Student: The target is an OmpR/PhoB-type domain-containing protein from Roseateles: MFIAVPPRHAAFLPTGQEAGSRADPPLRPSVPFSDACWRFGECMVRPACRDIVVSGQSRHLQPRPFDLLVHLIEHRDRVVSADELLDVVWGEQDVQPGALAMAIARIRAVLHGALPPSAEVIRTYHRVGYRFVAALD

The starting minibinder is: NSDDDDFDYYLDLLEKALHRLQEIVNIALKKMGAKKKQREIILDFVTDAFEKNFIKYYSKLENADSEKQRKLVKEFIEDYLGDTLEYAIKILKQ

Predicted structure:
Amino acid sequence: MFIAVPPRHAAFLPTGQEAGSRADPPLRPSVPFSDACWRFGECMVRPACRDIVVSGQSRHLQPRPFDLLVHLIEHRDRVVSADELLDVVWGEQDVQPGALAMAIARIRAVLHGALPPSAEVIRTYHRVGYRFVAALD
Amino acid sequence: NSDDDDFDYYLDLLEKALHRLQEIVNIALKKMGAKKKQREIILDFVTDAFEKNFIKYYSKLENADSEKQRKLVKEFIEDYLGDTLEYAIKILKQ
């Protein structure tokens, strides 16, 4: 279920692809993940496009850290446990013990500058997990 | 070799180094008789200090050629280990 694998369970249900009130331009293609556009501070994330823009500049994020970010945003109403994140993003693979912390560090580095220095995008709950805590617009 | 392949290689090395350091620090603290709460505080800092220093170096690493990346990784490790040692000494002397 990783990468562009089968649709995630419905944390989001996109409106029908045709649900736009206008038919002139083609609607965004349906993808297995959310078709949302998430905005917070100076950042925009488009999961279907696997696109991140921070302060107007496109930023690259590796596939697994990207999937981790998407899962955290989709489940931002709770702390997501380390075990769940490992299972969802890395699956049944043997995972290096530092992989999750490194993926979080990559996300934080890429999103640097999205919010003021005093604000957090992702909060660490030591020995428990992580939570996306930025306010989506 | 492309700079992107080298970048990912160094990030993988840093990931393994973080894990190894966490393990070594935990073993050393147990042998020194550090209390569980002290061990948790220091080990939390090991991870937090890694992330702090990693953010400082990430854009430089991403935009550097392989030779510069190697130099930057060395500087990162030196800053990170310095921060971590200083903090561990502070906590253990309390």

Tutor: Every structure and outcome here reflects a computed view of the interface, not a laboratory measurement.

Student: The first variant has L11→I, H19→N and E51→F. Binder L11 rests on target M102 and R106, H19 on target P97, and E51 touches target A105 while pairing with R108. Could these changes cost the binder some grip?

Tutor: Yes, the predicted grip loosens greatly, and no reliable bound arrangement emerges. Losing the charge pair may matter, but the changes can't be separated. The starting design remains our template.

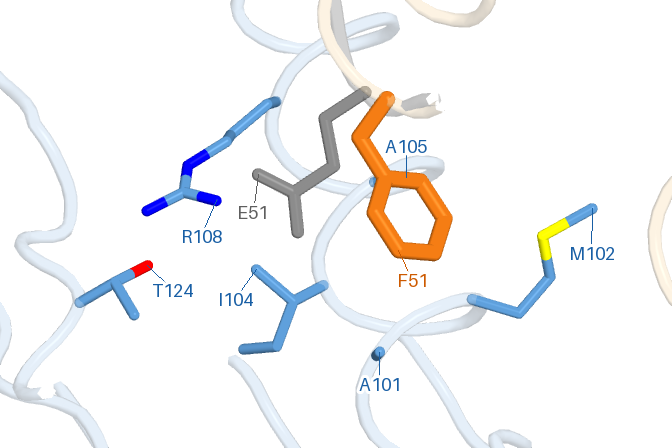
Binder E51→F near target A105 and R108, with the old side chain gray, the new one orange and target residues blue. The close-ups each come from a single predicted structure, whose polar contacts are dashed; the discussion ignores those that don't recur across predictions.

Student: Binder D8 hydrogen-bonds to target Q62. What does D8→E do to affinity?

Tutor: It raises predicted affinity, and this becomes the template. E8 keeps the hydrogen bond and adds a salt bridge to target R106, probably because the extra methylene brings its carboxylate within reach.

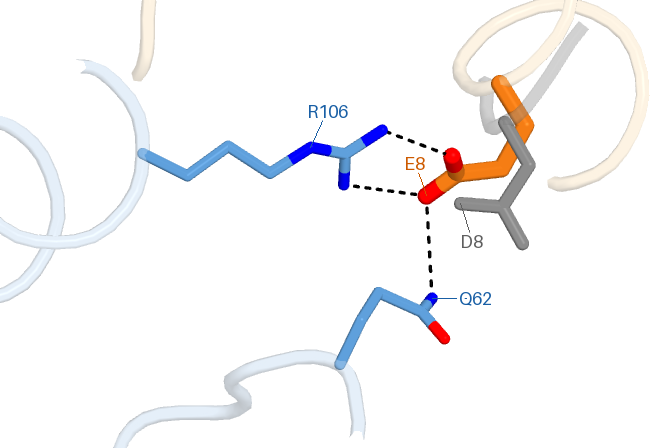
Binder D8→E with target Q62 and R106.

Student: Binder D44 lies against target H126 and forms a salt bridge with R127. With D44→N, does the binder hold on any differently?

Tutor: Yes, it is predicted to hold less well, so D44 stays. Asparagine still touches target H126, but the salt bridge is gone. The side chains are similar in size, which points to charge as the reason.

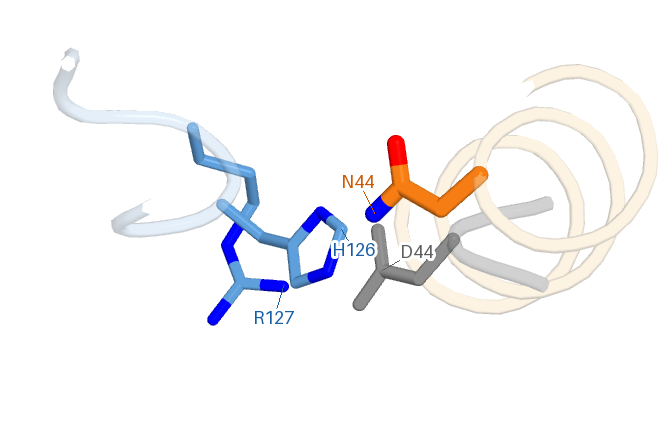
Binder D44→N with target H126 and R127.

Student: Next, D44→N comes with E15→R and E40→S. Binder E15 sits against target G98 and M102, and E40 against target R127. Does this make a weaker binder?

Tutor: Yes, far weaker in the prediction, with no dependable placement. Removing three acids and adding an arginine plausibly suits this arginine-rich surface poorly.

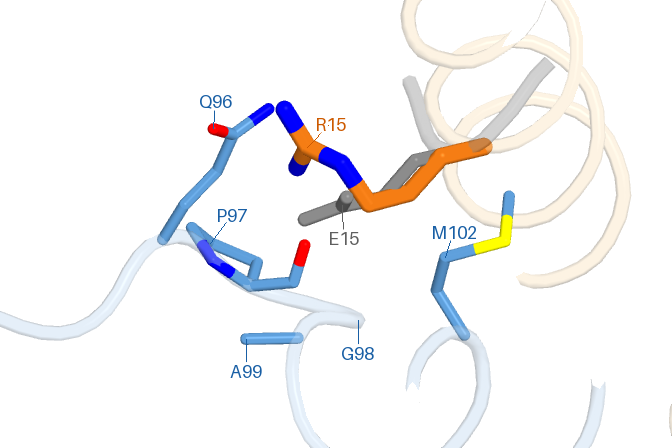
Binder E15→R near target G98, A99 and M102.

Student: Could E51→K alone, replacing the binder's salt-bridge partner for target R108, loosen the grip?

Tutor: Yes, the modelled grip loosens sharply, and the binder's position becomes uncertain. Lysine likely turns attraction to that arginine into repulsion.

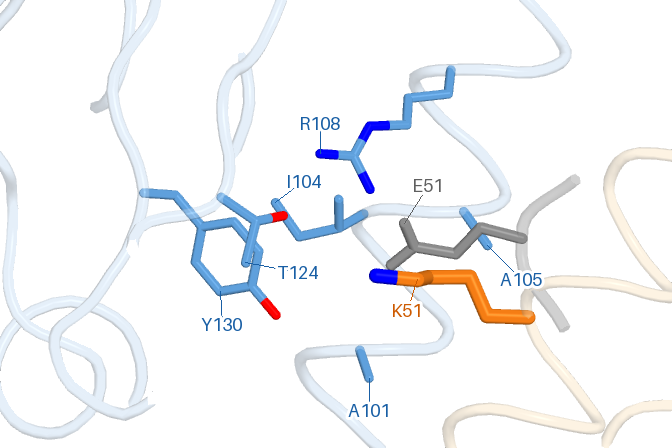
Binder E51→K near target I104, A105 and R108.

Student: What do L11→Y, E51→W and Y58→I do to affinity? In the template, L11 touches target R106, E51 pairs with target R108, and Y58 covers target A109 and V110.

Tutor: Computed affinity falls steeply, leaving no trustworthy contacts to inspect. Tryptophan cannot replace the charge pair, and the altered shapes may also fit badly.

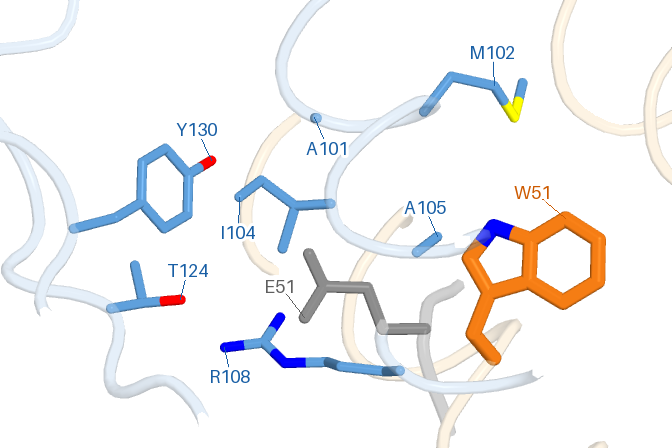
Binder E51→W near target A105, R108 and Y130.

Student: Binder F50 leans on target M102. If we swap in F50→V with E51→D, still an acid opposite target R108, is the hold any different?

Tutor: Yes, much of the predicted hold is lost. D51 keeps the salt bridge, but V50 leaves target M102 and only grazes A105. Binder I55 also loses target A109, and binder E62 its bridge to target R59. Either shorter side chain could be shifting the fit.

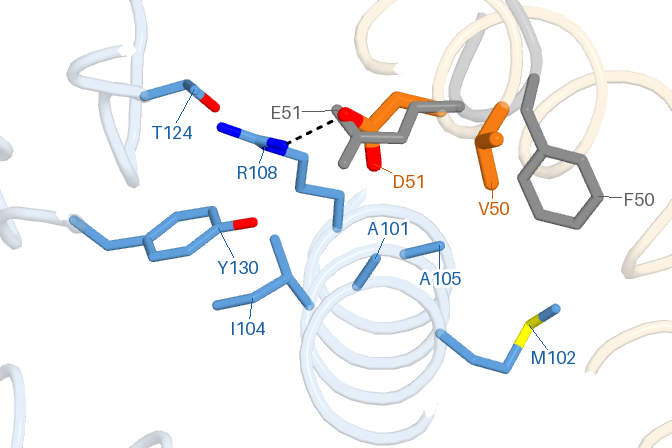
Binder F50→V and E51→D near target M102, A105 and R108.

Student: Do E8→Q and F50→T weaken binding? Binder E8 engages target Q62 and R106, while F50 meets target M102.

Tutor: Yes, binding is expected to be much weaker, with no clear docking position. Glutamine lacks the charge and threonine the broad nonpolar ring, so both may contribute.

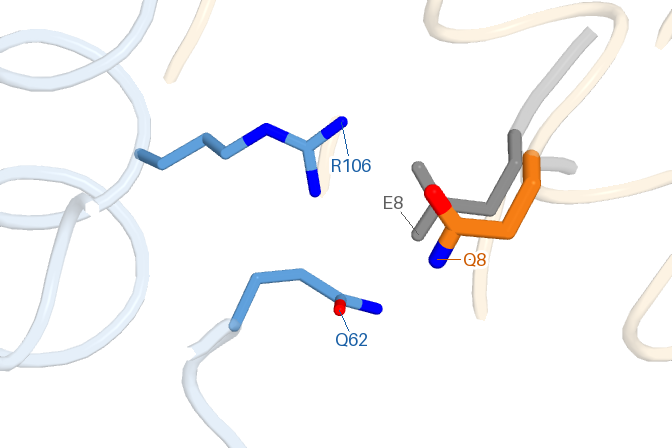
Binder E8→Q with target Q62 and R106.

Student: Could E15→V, D44→Q and E62→G cost some grip? Binder E15 touches target G98 and M102, and the other two acids pair with target R127 and R59, respectively.

Tutor: Yes, the predicted grip is far looser, and the complex is poorly defined. Giving up both salt bridges is a plausible cause.

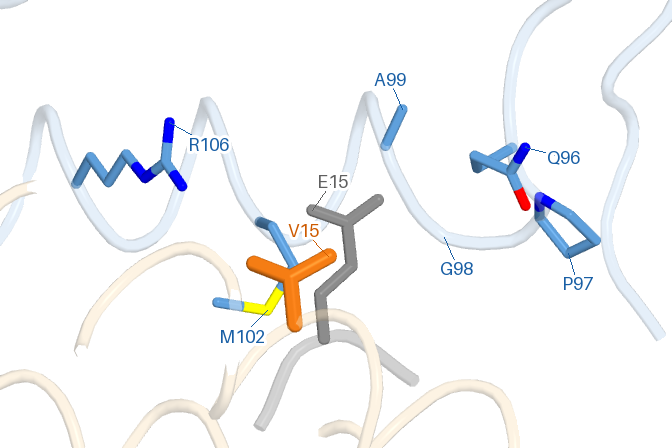
Binder E15→V near target G98, A99 and M102.

Student: Binder D48 hydrogen-bonds to target H126, and binder E62 pairs with target R59. What do D48→N and E62→R do to affinity?

Tutor: They lower modelled affinity greatly, and no convincing arrangement appears. Placing arginine opposite arginine is a likely problem, though the change at 48 may share the blame.

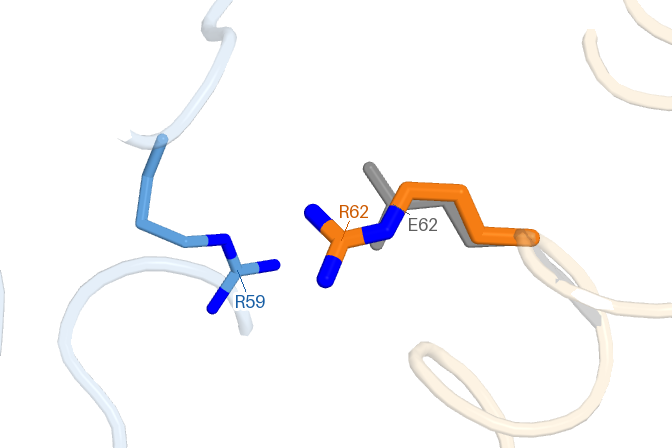
Binder E62→R with target R59.

Student: E67, on the binder's third helix, has no steady contact with the target. Does E67→K alter the hold?

Tutor: Not really; the predicted hold is about the same, and the template keeps E67. K67 has no steady contact either, which probably explains why this charge reversal is tolerated. Binder E15 gains a hydrogen bond to target Q96, without evident benefit.

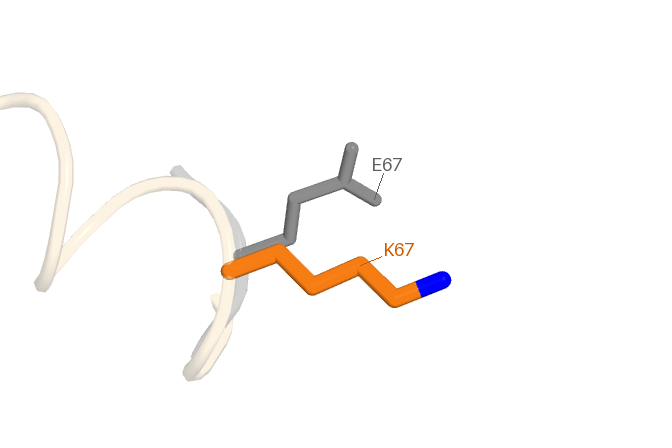
Binder E67→K, with no target residue near enough to draw.

Student: Do E15→Y, E40→R and F54→M make a weaker binder? Binder E15 meets target G98 and M102, E40 meets target R127, and F54 nestles among target M102, A105, R106 and A109.

Tutor: Yes, a far weaker one by prediction, with its placement unresolved. Repulsion from target R127 or loss of the well-surrounded ring could be responsible.

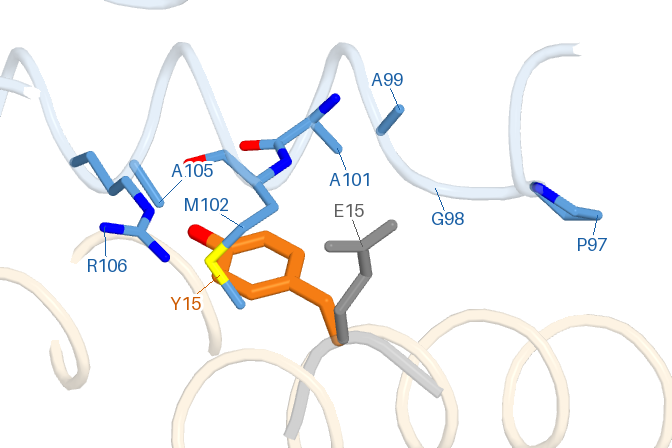
Binder E15→Y near target P97, G98 and M102.

Student: Could D44→Y, F54→I and E62→W loosen the grip? They replace that same ring and the acids paired with target R127 and R59.

Tutor: Yes, the computed grip slackens severely, with no credible bound structure. Isoleucine may cover the ring's patch poorly, but the missing acids confound that reading.

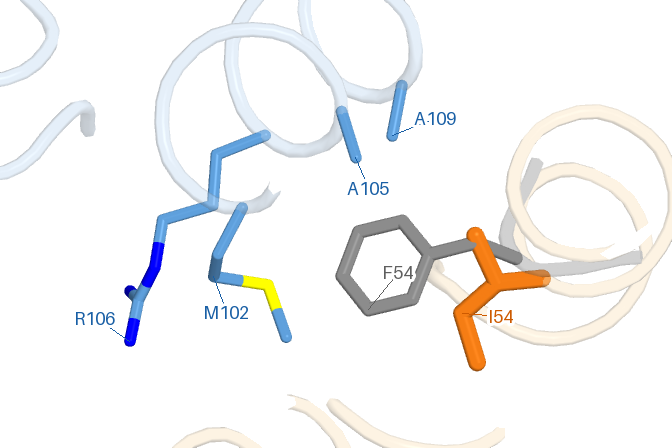
Binder F54→I with target M102, A105, R106 and A109.

Student: What happens to affinity with E51→K and E62→Q, at the binder's salt bridges to target R108 and R59?

Tutor: Predicted affinity drops a long way, and the contacts are uncertain. E51→K does that alone, so we learn little about glutamine at 62.

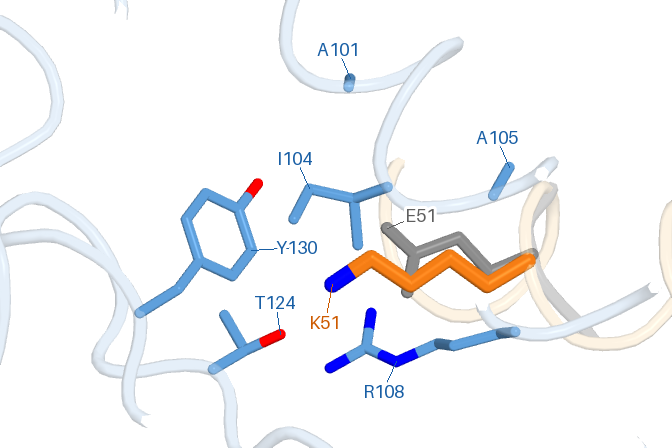
Binder E51→K near target R108, T124 and Y130.

Student: Binder L13 makes no consistent target contact, whereas E51 pairs with target R108. With L13→K and E51→I, does the binder hold differently?

Tutor: Yes, it is modelled to hold far less well, without a settled position. The missing salt bridge is a likely cause, although lysine at 13 might also disturb the binder's fold.

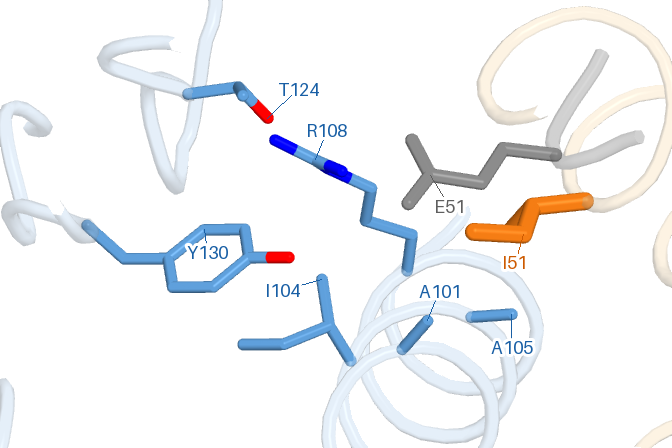
Binder E51→I near target I104, A105 and R108.

Student: Binder L11 rests on target R106, and binder E40 on target R127. Do L11→M and E40→N weaken binding?

Tutor: No, predicted binding is stronger, and both enter the template. M11 and N40 touch the same arginines as before, so the contacts don't explain the gain. Flexible methionine may fit more snugly, but neither change is tested alone.

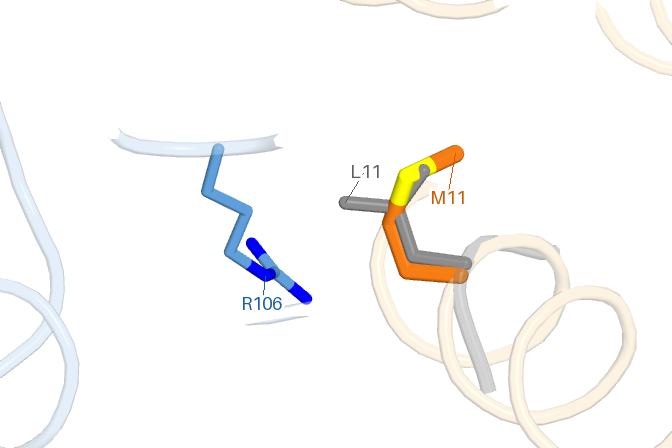
Binder L11→M with target R106.

Student: Could L18→Y, H19→N and T47→L cost some grip? Binder L18 and T47 only brush target A101, while H19 sits against target P97.

Tutor: No, the predicted grip tightens, and all three are kept. Y18 lies against target G98 and A101. N19 touches target Q96 and hydrogen-bonds to the backbone of G98. L47 just skims target A101, T124, H126 and Y130. Elsewhere, binder F50 gains target A105, while binder I55 loses target R108 and A109. Better coverage of the start of the target helix may explain the gain, though no single change can claim it.

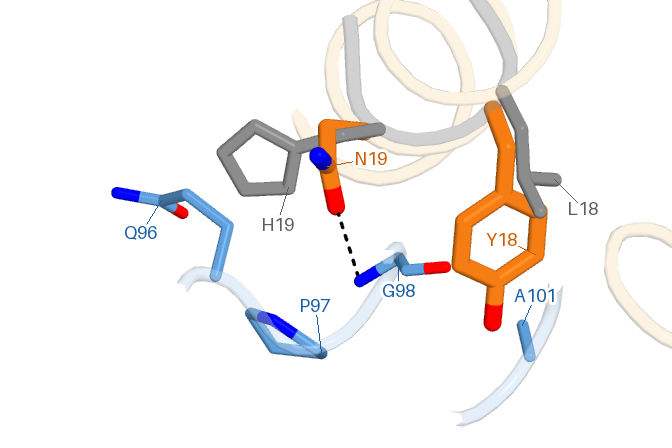
Binder L18→Y and H19→N with target Q96, P97, G98 and A101.

Student: Which design is best overall?

Tutor: The one carrying D8→E, L11→M, L18→Y, H19→N, E40→N and T47→L. It has a confidently modelled interface and is predicted to bind far better than the start: NSDDDDFEYYMDLLEKAYNRLQEIVNIALKKMGAKKKQRNIILDFVLDAFEKNFIKYYSKLENADSEKQRKLVKEFIEDYLGDTLEYAIKILKQ

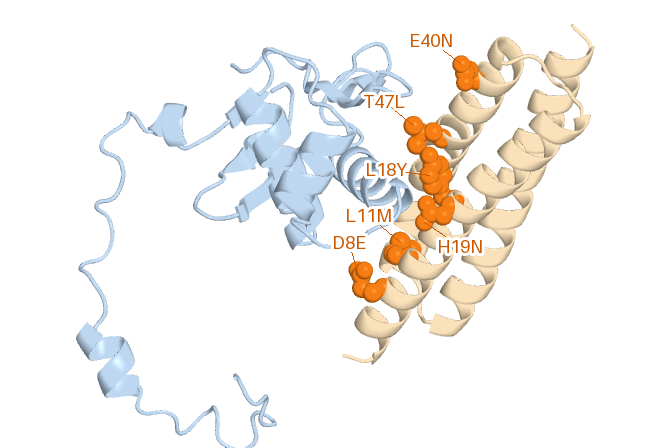
The final complex, with the target pale blue, the binder pale orange and side chains that differ from the start as orange spheres.

Student: So what does this target want from a binder?

Tutor: The predictions favor acids facing its arginines: binder E8, D44, E51 and E62 opposite target R106, R127, R108 and R59, respectively. Single changes support the first three, while the case for E62 rests on combinations. Binder D48 adds a hydrogen bond to target H126, and position 40 can be neutral.

They also favor keeping aromatic rings at binder 50, 54 and 58, along the target helix from M102 to A109, though these change only alongside other positions. Binder M11 against target R106, and E15, Y18 and N19 around target G98, complete the favored surface. Avoid neutralizing or reversing the salt-bridging acids, and be wary of shrinking the rings: even with an acid at 51, the variant with shorter side chains at 50 and 51 is predicted to bind far worse.